# Shaping a minibinder against a family I36 peptidase inhibitor

The target is a peptidase inhibitor family I36 protein from Pseudonocardiaceae, or possibly one domain of it: MAAVLTAVVPLVSSPAAAAQPDCGERDFCLFAGPRQTGPILFQQTVTVHEDYVELVNVEDVQPPIDPRSARLPGLPEGLACVAVLYTEPHYGGDTQEIPYGYPLDVEALSELTGEQVGTIDADCG

The starting design is an 82-residue minibinder: GIPLTPPKPGGENTEEGRAFYRALVENISAKIEKALEETDSREDHEDAAELARYVEESGLSPADKYRELHRFLKQLEARLAQ

Modelled complex:
Amino acid sequence: MAAVLTAVVPLVSSPAAAAQPDCGERDFCLFAGPRQTGPILFQQTVTVHEDYVELVNVEDVQPPIDPRSARLPGLPEGLACVAVLYTEPHYGGDTQEIPYGYPLDVEALSELTGEQVGTIDADCG
Amino acid sequence: GIPLTPPKPGGENTEEGRAFYRALVENISAKIEKALEETDSREDHEDAAELARYVEESGLSPADKYRELHRFLKQLEARLAQ
Repeated sequence: MAAVLTAVVPLVSSPAAAAQPDCGERDFCLFAGPRQTGPILFQQTVTVHEDYVELVNVEDVQPPIDPRSARLPGLPEGLACVAVLYTEPHYGGDTQEIPYGYPLDVEALSELTGEQVGTIDADCG
Repeated sequence: GIPLTPPKPGGENTEEGRAFYRALVENISAKIEKALEETDSREDHEDAAELARYVEESGLSPADKYRELHRFLKQLEARLAQ
């Protein structure tokens, strides 16, 4: 009797670990799942410069994505903005507005309508 | 001055959220006026005036006003691009 146990140790995919390290403190992230779960479908660092902030503006999200939640980083004092998510590229279709965090160290977490996103823009108050 | 803070999700109708969206309404109204300078279409100008009256006389929240004006602006810009 040969008890050859083929111990195939599968590479354990750790979706929770991968999802957490991927969205950094200064990143604008759109997630496939609700409550900031699942793969990141869009990610861009929001860079704070001395005299302006580089907000996310993508006129044509290719391929189009269907995110269910978002995490937006905080913005510095005096800059209070929303992201405007368009369902089509080139500022087309319907919109939904989600807040950036404010102030700098306070993120904003949003649940999304589940509609497609083709354009990302920003408006400030 | 006191900075206008974007509302937390679901807070668009708090005092803070209303103030923020009123500022957005003011800004987008200016964008609509600029876009109208690029057309002589009587229909576009009449539609904009009608929307302005509706939005000003309605009981809509500032956030809902913003959404109505934003939809109009994007529709207008699409027509101008043709």

The site spans target strands and their adjoining loops. The binder's N-terminal loop lies across the target's Ala80, Pro99, Tyr102 and Ser110. Helix 1 covers target residues Ala80 to Val82 and Asp123 to Gly125. Helix 3 meets the target's Val84, Tyr86 and Tyr91, along with the acidic Asp94, Glu97 and Asp123.

Every structure and binding effect described here is a computer prediction, not a measurement. Each step mutates the best design so far and is compared with it, and only a variant that ranks higher is carried forward.

## The acidic side chains of the target

What happens when K31P puts a proline in helix 1? The variant ranks lower. The binder's Lys31 forms a salt bridge with the target's Asp123, whereas the proline variant cannot be placed reliably on the target. Proline removes the charge and tends to disrupt a helix, so either could be responsible.

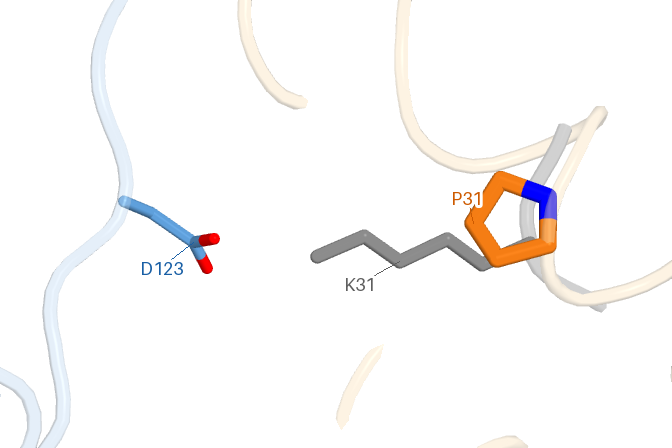
K31P laid onto the earlier pose near target Asp123, with the old side chain gray, the new one orange and the target residue blue. In every panel, a dashed line is a polar contact in that particular model; a bond that most other predictions lack is treated as absent in the text.

How do A63R and R67K fare together in helix 3? Their predicted effect is positive, and both are kept. The binder's Ala63 has no stable partner, but Arg63 forms salt bridges with the target's Glu97 and Glu111. Lys67 retains the old arginine's packing and salt bridge with Glu97 and adds a hydrogen bond to the backbone of target Thr95. Elsewhere, binder Pro9 leaves target Ser110. Extra positive charge plausibly suits this acidic patch, though the step does not separate the two mutations.

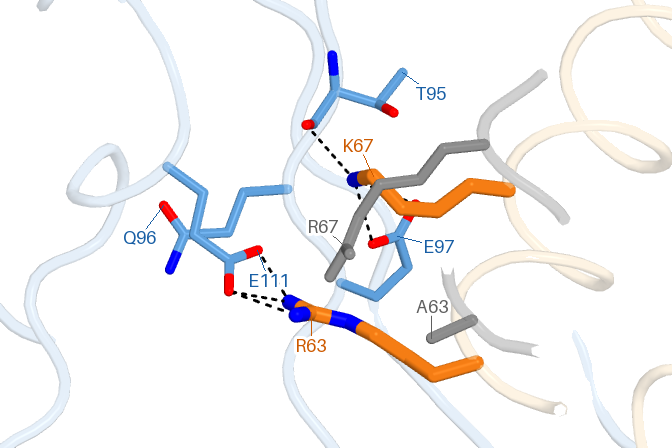
A63R and R67K with target Thr95, Gln96, Glu97 and Glu111.

## The N-terminal loop and neighbouring helix contacts

What does P6L do in the binder's loop? It ranks far lower. At this stage Pro6 rests against the target's Tyr100, and with leucine no convincing binding arrangement emerges. Both side chains are nonpolar, which suggests that the ring's compact shape or its restraint on the backbone is what matters.

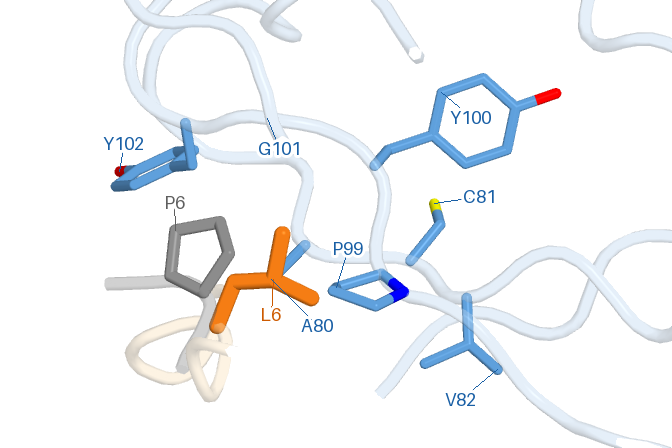
P6L with target Ala80 to Val82 and Pro99 to Tyr102.

Back on helix 3, does R63K make a difference? The predicted effect is about neutral, so Arg63 stays. Lysine only grazes the target's Glu97 and Glu111, with which arginine forms salt bridges. Those particular bridges therefore seem dispensable, although a positive charge nearby may still help.

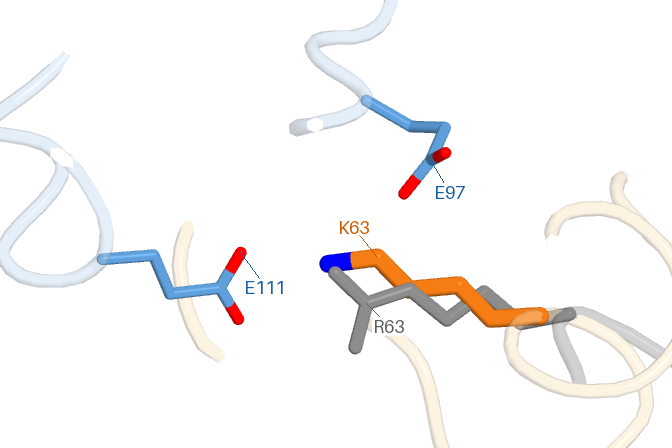
R63K with target Glu97 and Glu111.

What comes of pairing P7V with K8F in the loop? The predicted effect is strongly negative. Beforehand, binder Pro7 touches target Pro99, and binder Lys8 touches target Tyr102. Afterwards the binder shifts and the partners swap, with Val7 on Tyr102 and Phe8 on Pro99. A lost proline or an added bulky ring could have upset the loop's fit.

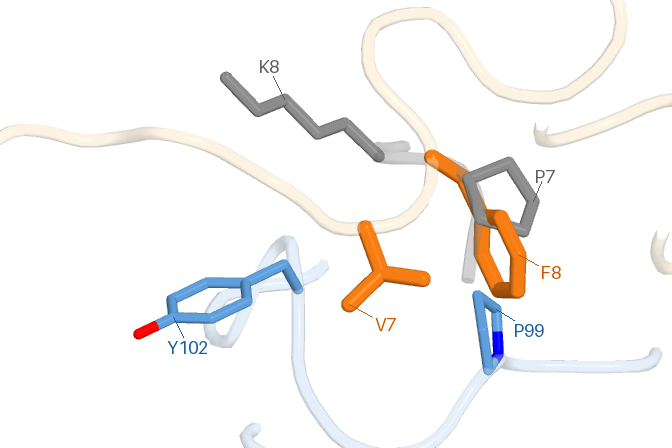
P7V and K8F with target Pro99 and Tyr102, the old binder laid onto the new pose.

How does helix 1 respond to F20I? This design falls far lower in the ranking. The binder's Phe20 sits against the target's Ala80, Cys81 and Pro99, and the isoleucine variant has no dependable placement. A flat aromatic ring probably covers this nonpolar surface in a way that a shorter, branched chain cannot.

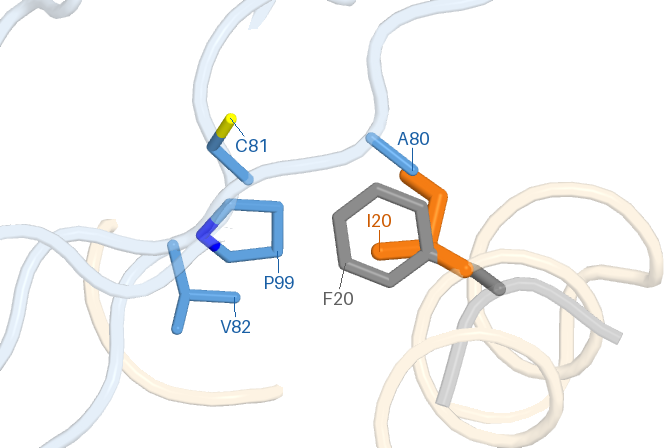
F20I with target Ala80, Cys81, Val82 and Pro99.

And L4Y, near the start of the loop? It ranks higher and joins the best design so far. The binder's Leu4 only brushes the target's Ala80, while Tyr4 settles against it. The longer side chain may simply close a gap.

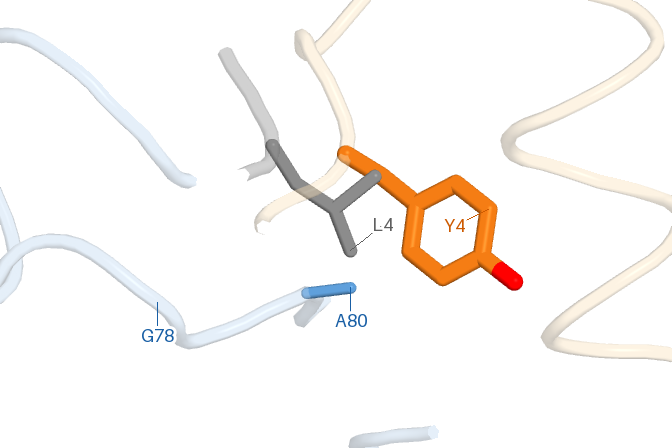
L4Y with target Gly78 and Ala80.

## The faces of helices 1 and 3

What if L24S, K31Y, H70K and K74L arrive at once? Together they have a large negative predicted effect. In helix 1, Leu24 had covered the target's Val82 and Cys124, and Lys31 had paired with its Asp123. In helix 3, His70 had rested on the target's Val84, Tyr86 and Asp121, hydrogen bonding to Tyr86, while Lys74 had lain along target Tyr91 and formed a salt bridge with Asp121. With all four replaced, the binder's position becomes uncertain, and no single mutation can take the blame.

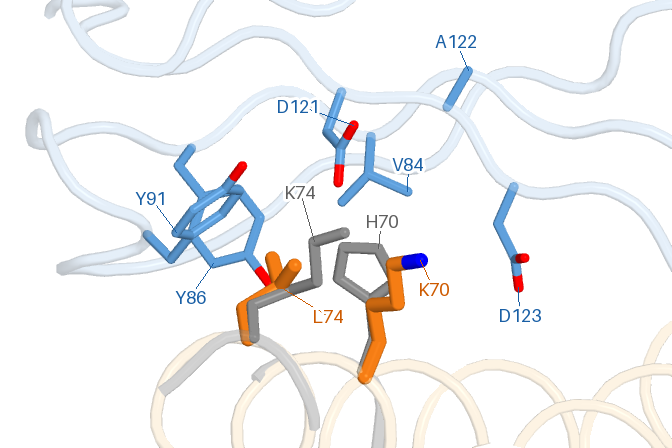
H70K and K74L laid onto the earlier pose, with target Val84, Tyr86, Tyr91 and Asp121 to Asp123.

Where does the single mutation L24H lead? It ranks lower. Leucine's packing against the target's Val82 and Cys124 gives way to faint contact with Asp123, Cys124 and Gly125. Binder Lys31 gains a hydrogen bond to the backbone of target Gly125, but binder Asn27 and Lys67 lose theirs to target Cys124 and Thr95, respectively. In this setting, the more polar histidine seems to fit less snugly.

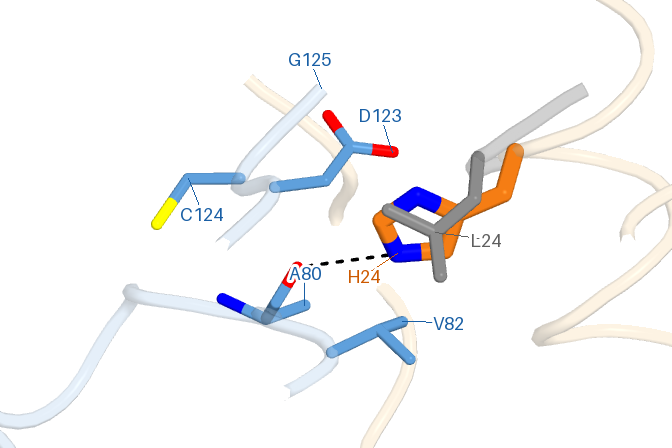
L24H with target Ala80, Val82 and Asp123 to Gly125.

What about a larger ring, through F20W? The predicted effect is negative. The binder's Phe20 contacts the target's Ala80 and Pro99, whereas Trp20 contacts Val82 and Pro99. The binder's loop also changes partners: Ile2 reaches target Ala80, Cys124 and Gly125, but Tyr4 leaves Ala80, and Pro6 leaves target Tyr100 and Gly101. The extra bulk may displace the loop from a better position.

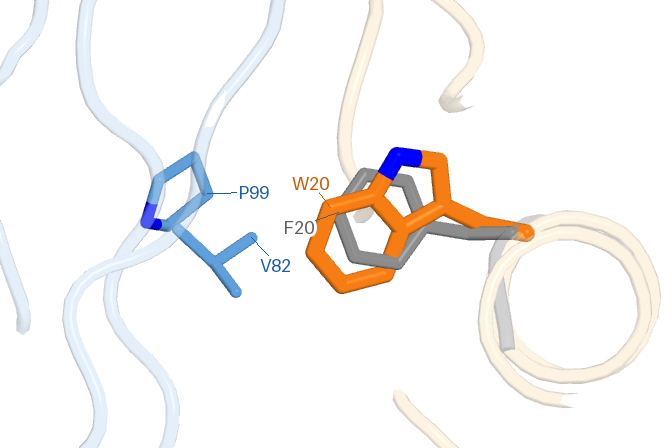
F20W with target Val82 and Pro99, the old binder laid onto the new pose.

How does the combination of A23W, L24H, D44L and R71T compare? It ranks higher, and all four mutations are carried forward. Where the binder's Ala23 makes no lasting contact, Trp23 spreads over the target's Ala80, Cys124 and Gly125. His24 gives up leucine's contact with target Val82, stays against Cys124 and hydrogen bonds to the backbone of Ala80. Binder position 44, in helix 2, has no stable target partner either way. Thr71 merely skims target Thr95, giving up arginine's hydrogen bonds to the backbone of target Tyr91 and Gly93.

The binder also shifts. Its Tyr4 leaves target Ala80, its Pro6 moves onto target Gly78 and Ala80, and its Pro9 meets target Tyr102. Perhaps Trp23 and the new pose let histidine find a hydrogen bond it lacked before, but the gain belongs to the whole set. A mutation that ranks lower alone can still be part of a better combination.

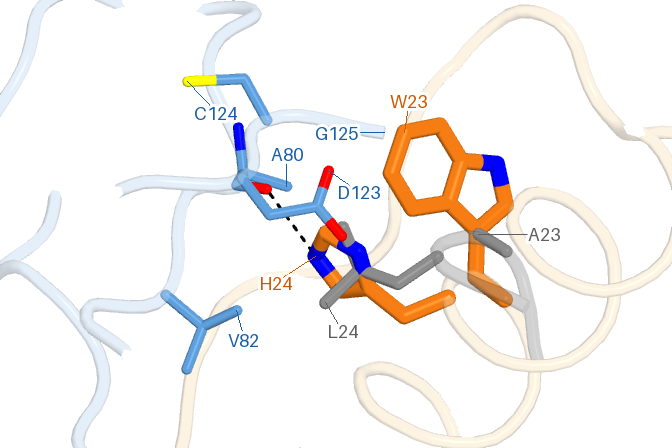
A23W and L24H with target Ala80, Val82 and Asp123 to Gly125.

With these new neighbours, what does F20W do? This time it ranks far lower. The binder's Phe20 now nestles among the target's Ala80, Val82 and Pro99, and tryptophan leaves the complex without a trustworthy arrangement. With Trp23 about one helical turn away, there may be even less room for a large ring.

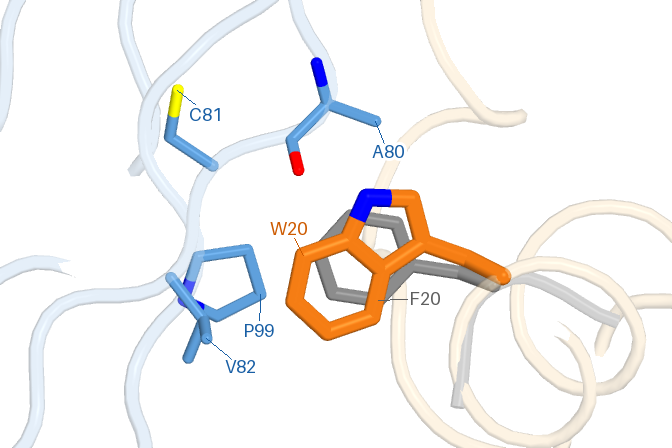
F20W laid onto the earlier pose, with target Ala80, Cys81, Val82 and Pro99.

## Around the target's Glu97 and Pro99

How does Y21W fare in helix 1? Its predicted effect is strongly negative. The binder's Tyr21 leans on the target's Glu97, and Trp21 keeps that contact while adding Val82 and Pro99. The contacts do not explain the drop, and touching more of the target is evidently no guarantee of improvement.

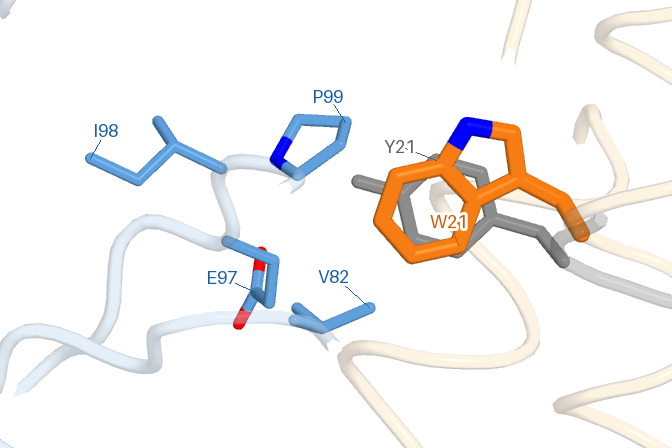
Y21W with target Val82, Glu97, Ile98 and Pro99.

What happens when P7V accompanies K67R? The pair ranks far lower. Binder Pro7 is only lightly in touch with target Ala80, while Lys67 forms a salt bridge with target Asp94, hydrogen bonds to the backbone of Thr95 and lies against Glu97. The variant cannot be positioned with confidence. Arg67 was compatible with the starting pose, and both variants containing Val7 fare badly, so suspicion falls on losing the proline, though neither mutation is tested alone.

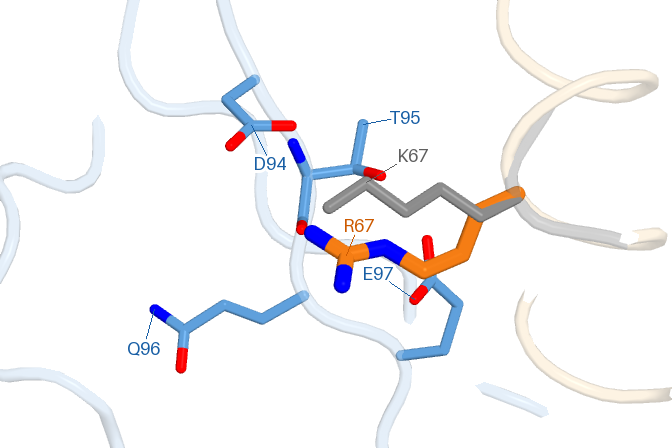
K67R laid onto the earlier pose, with target Asp94 to Glu97.

And K67H at the same helix position? A large negative effect is predicted. His67 touches and hydrogen bonds to the target's Thr95 and Glu97, but lacks lysine's salt bridge to Asp94. Further along the helix, binder His70 loses its packing and hydrogen bond with target Tyr86, and binder Lys74 leaves target Tyr91. A shorter, mostly neutral side chain may hold helix 3 less well against this acidic surface.

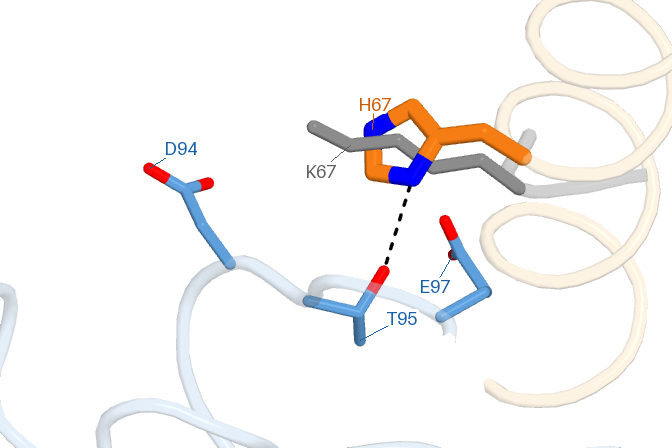
K67H with target Asp94, Thr95 and Glu97.

What does trimming a loop side chain with K8A do? The design ranks higher, and the mutation is kept. The binder's Lys8 rests on the target's Tyr102, while Ala8 has no regular partner. The surrounding binder prolines rearrange: Pro6 moves from target Gly78 to Tyr102, Pro7 gains target Pro99, and Pro9 trades target Tyr102 for Leu109. The benefit is probably indirect, with a small residue allowing the prolines to sit better.

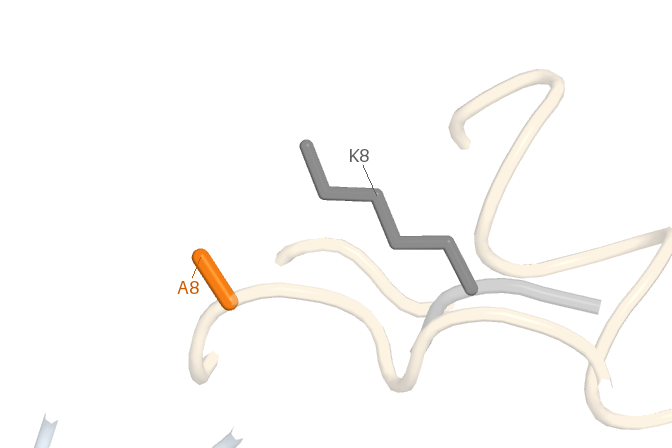
K8A with the old binder laid onto the new pose and no target residue close enough to be drawn.

## The interface as a whole

The best design overall carries L4Y, K8A, A23W, L24H, D44L, A63R, R67K and R71T. It ranks far higher than the start, and its interface is predicted with confidence.

Its sequence is: GIPYTPPAPGGENTEEGRAFYRWHVENISAKIEKALEETDSRELHEDAAELARYVEESGLSPRDKYKELHTFLKQLEARLAQ

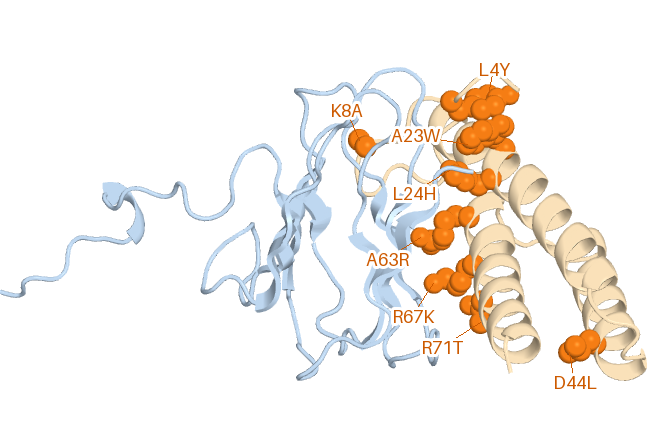
The final complex, with the target pale blue, the binder pale orange and side chains that differ from the start as orange spheres.

In the binder's loop, the predictions favor prolines at positions 6, 7 and 9, lying across the target's Tyr102, Pro99, Leu109 and Ser110, with a small residue at 8. Tyr4 helps when introduced, although its contact does not persist.

In helix 1, they favor Phe20 on the target's Ala80 and Val82, and Tyr21 beside its Glu97. The favored combination also places the broad ring of Trp23 over target Ala80, Cys124 and Gly125, with His24 bonding to the Ala80 backbone and Lys31 pairing with target Asp123.

In helix 3, they favor long, positively charged side chains facing the target's acids: Lys67 at Asp94 and Glu97, and arginine or lysine at 63 near Glu97. The binder's Tyr66, His70 and Lys74 complete the modelled interface around target Val84, Tyr86, Tyr91, Asp121 and Asp123, though none is tested alone.

The predictions argue against proline at binder position 31, isoleucine at 20, tryptophan at 20 or 21, histidine at 67, and histidine at 24 on its own. They also discourage replacing Pro6, and probably Pro7, or stripping several established helix contacts at once.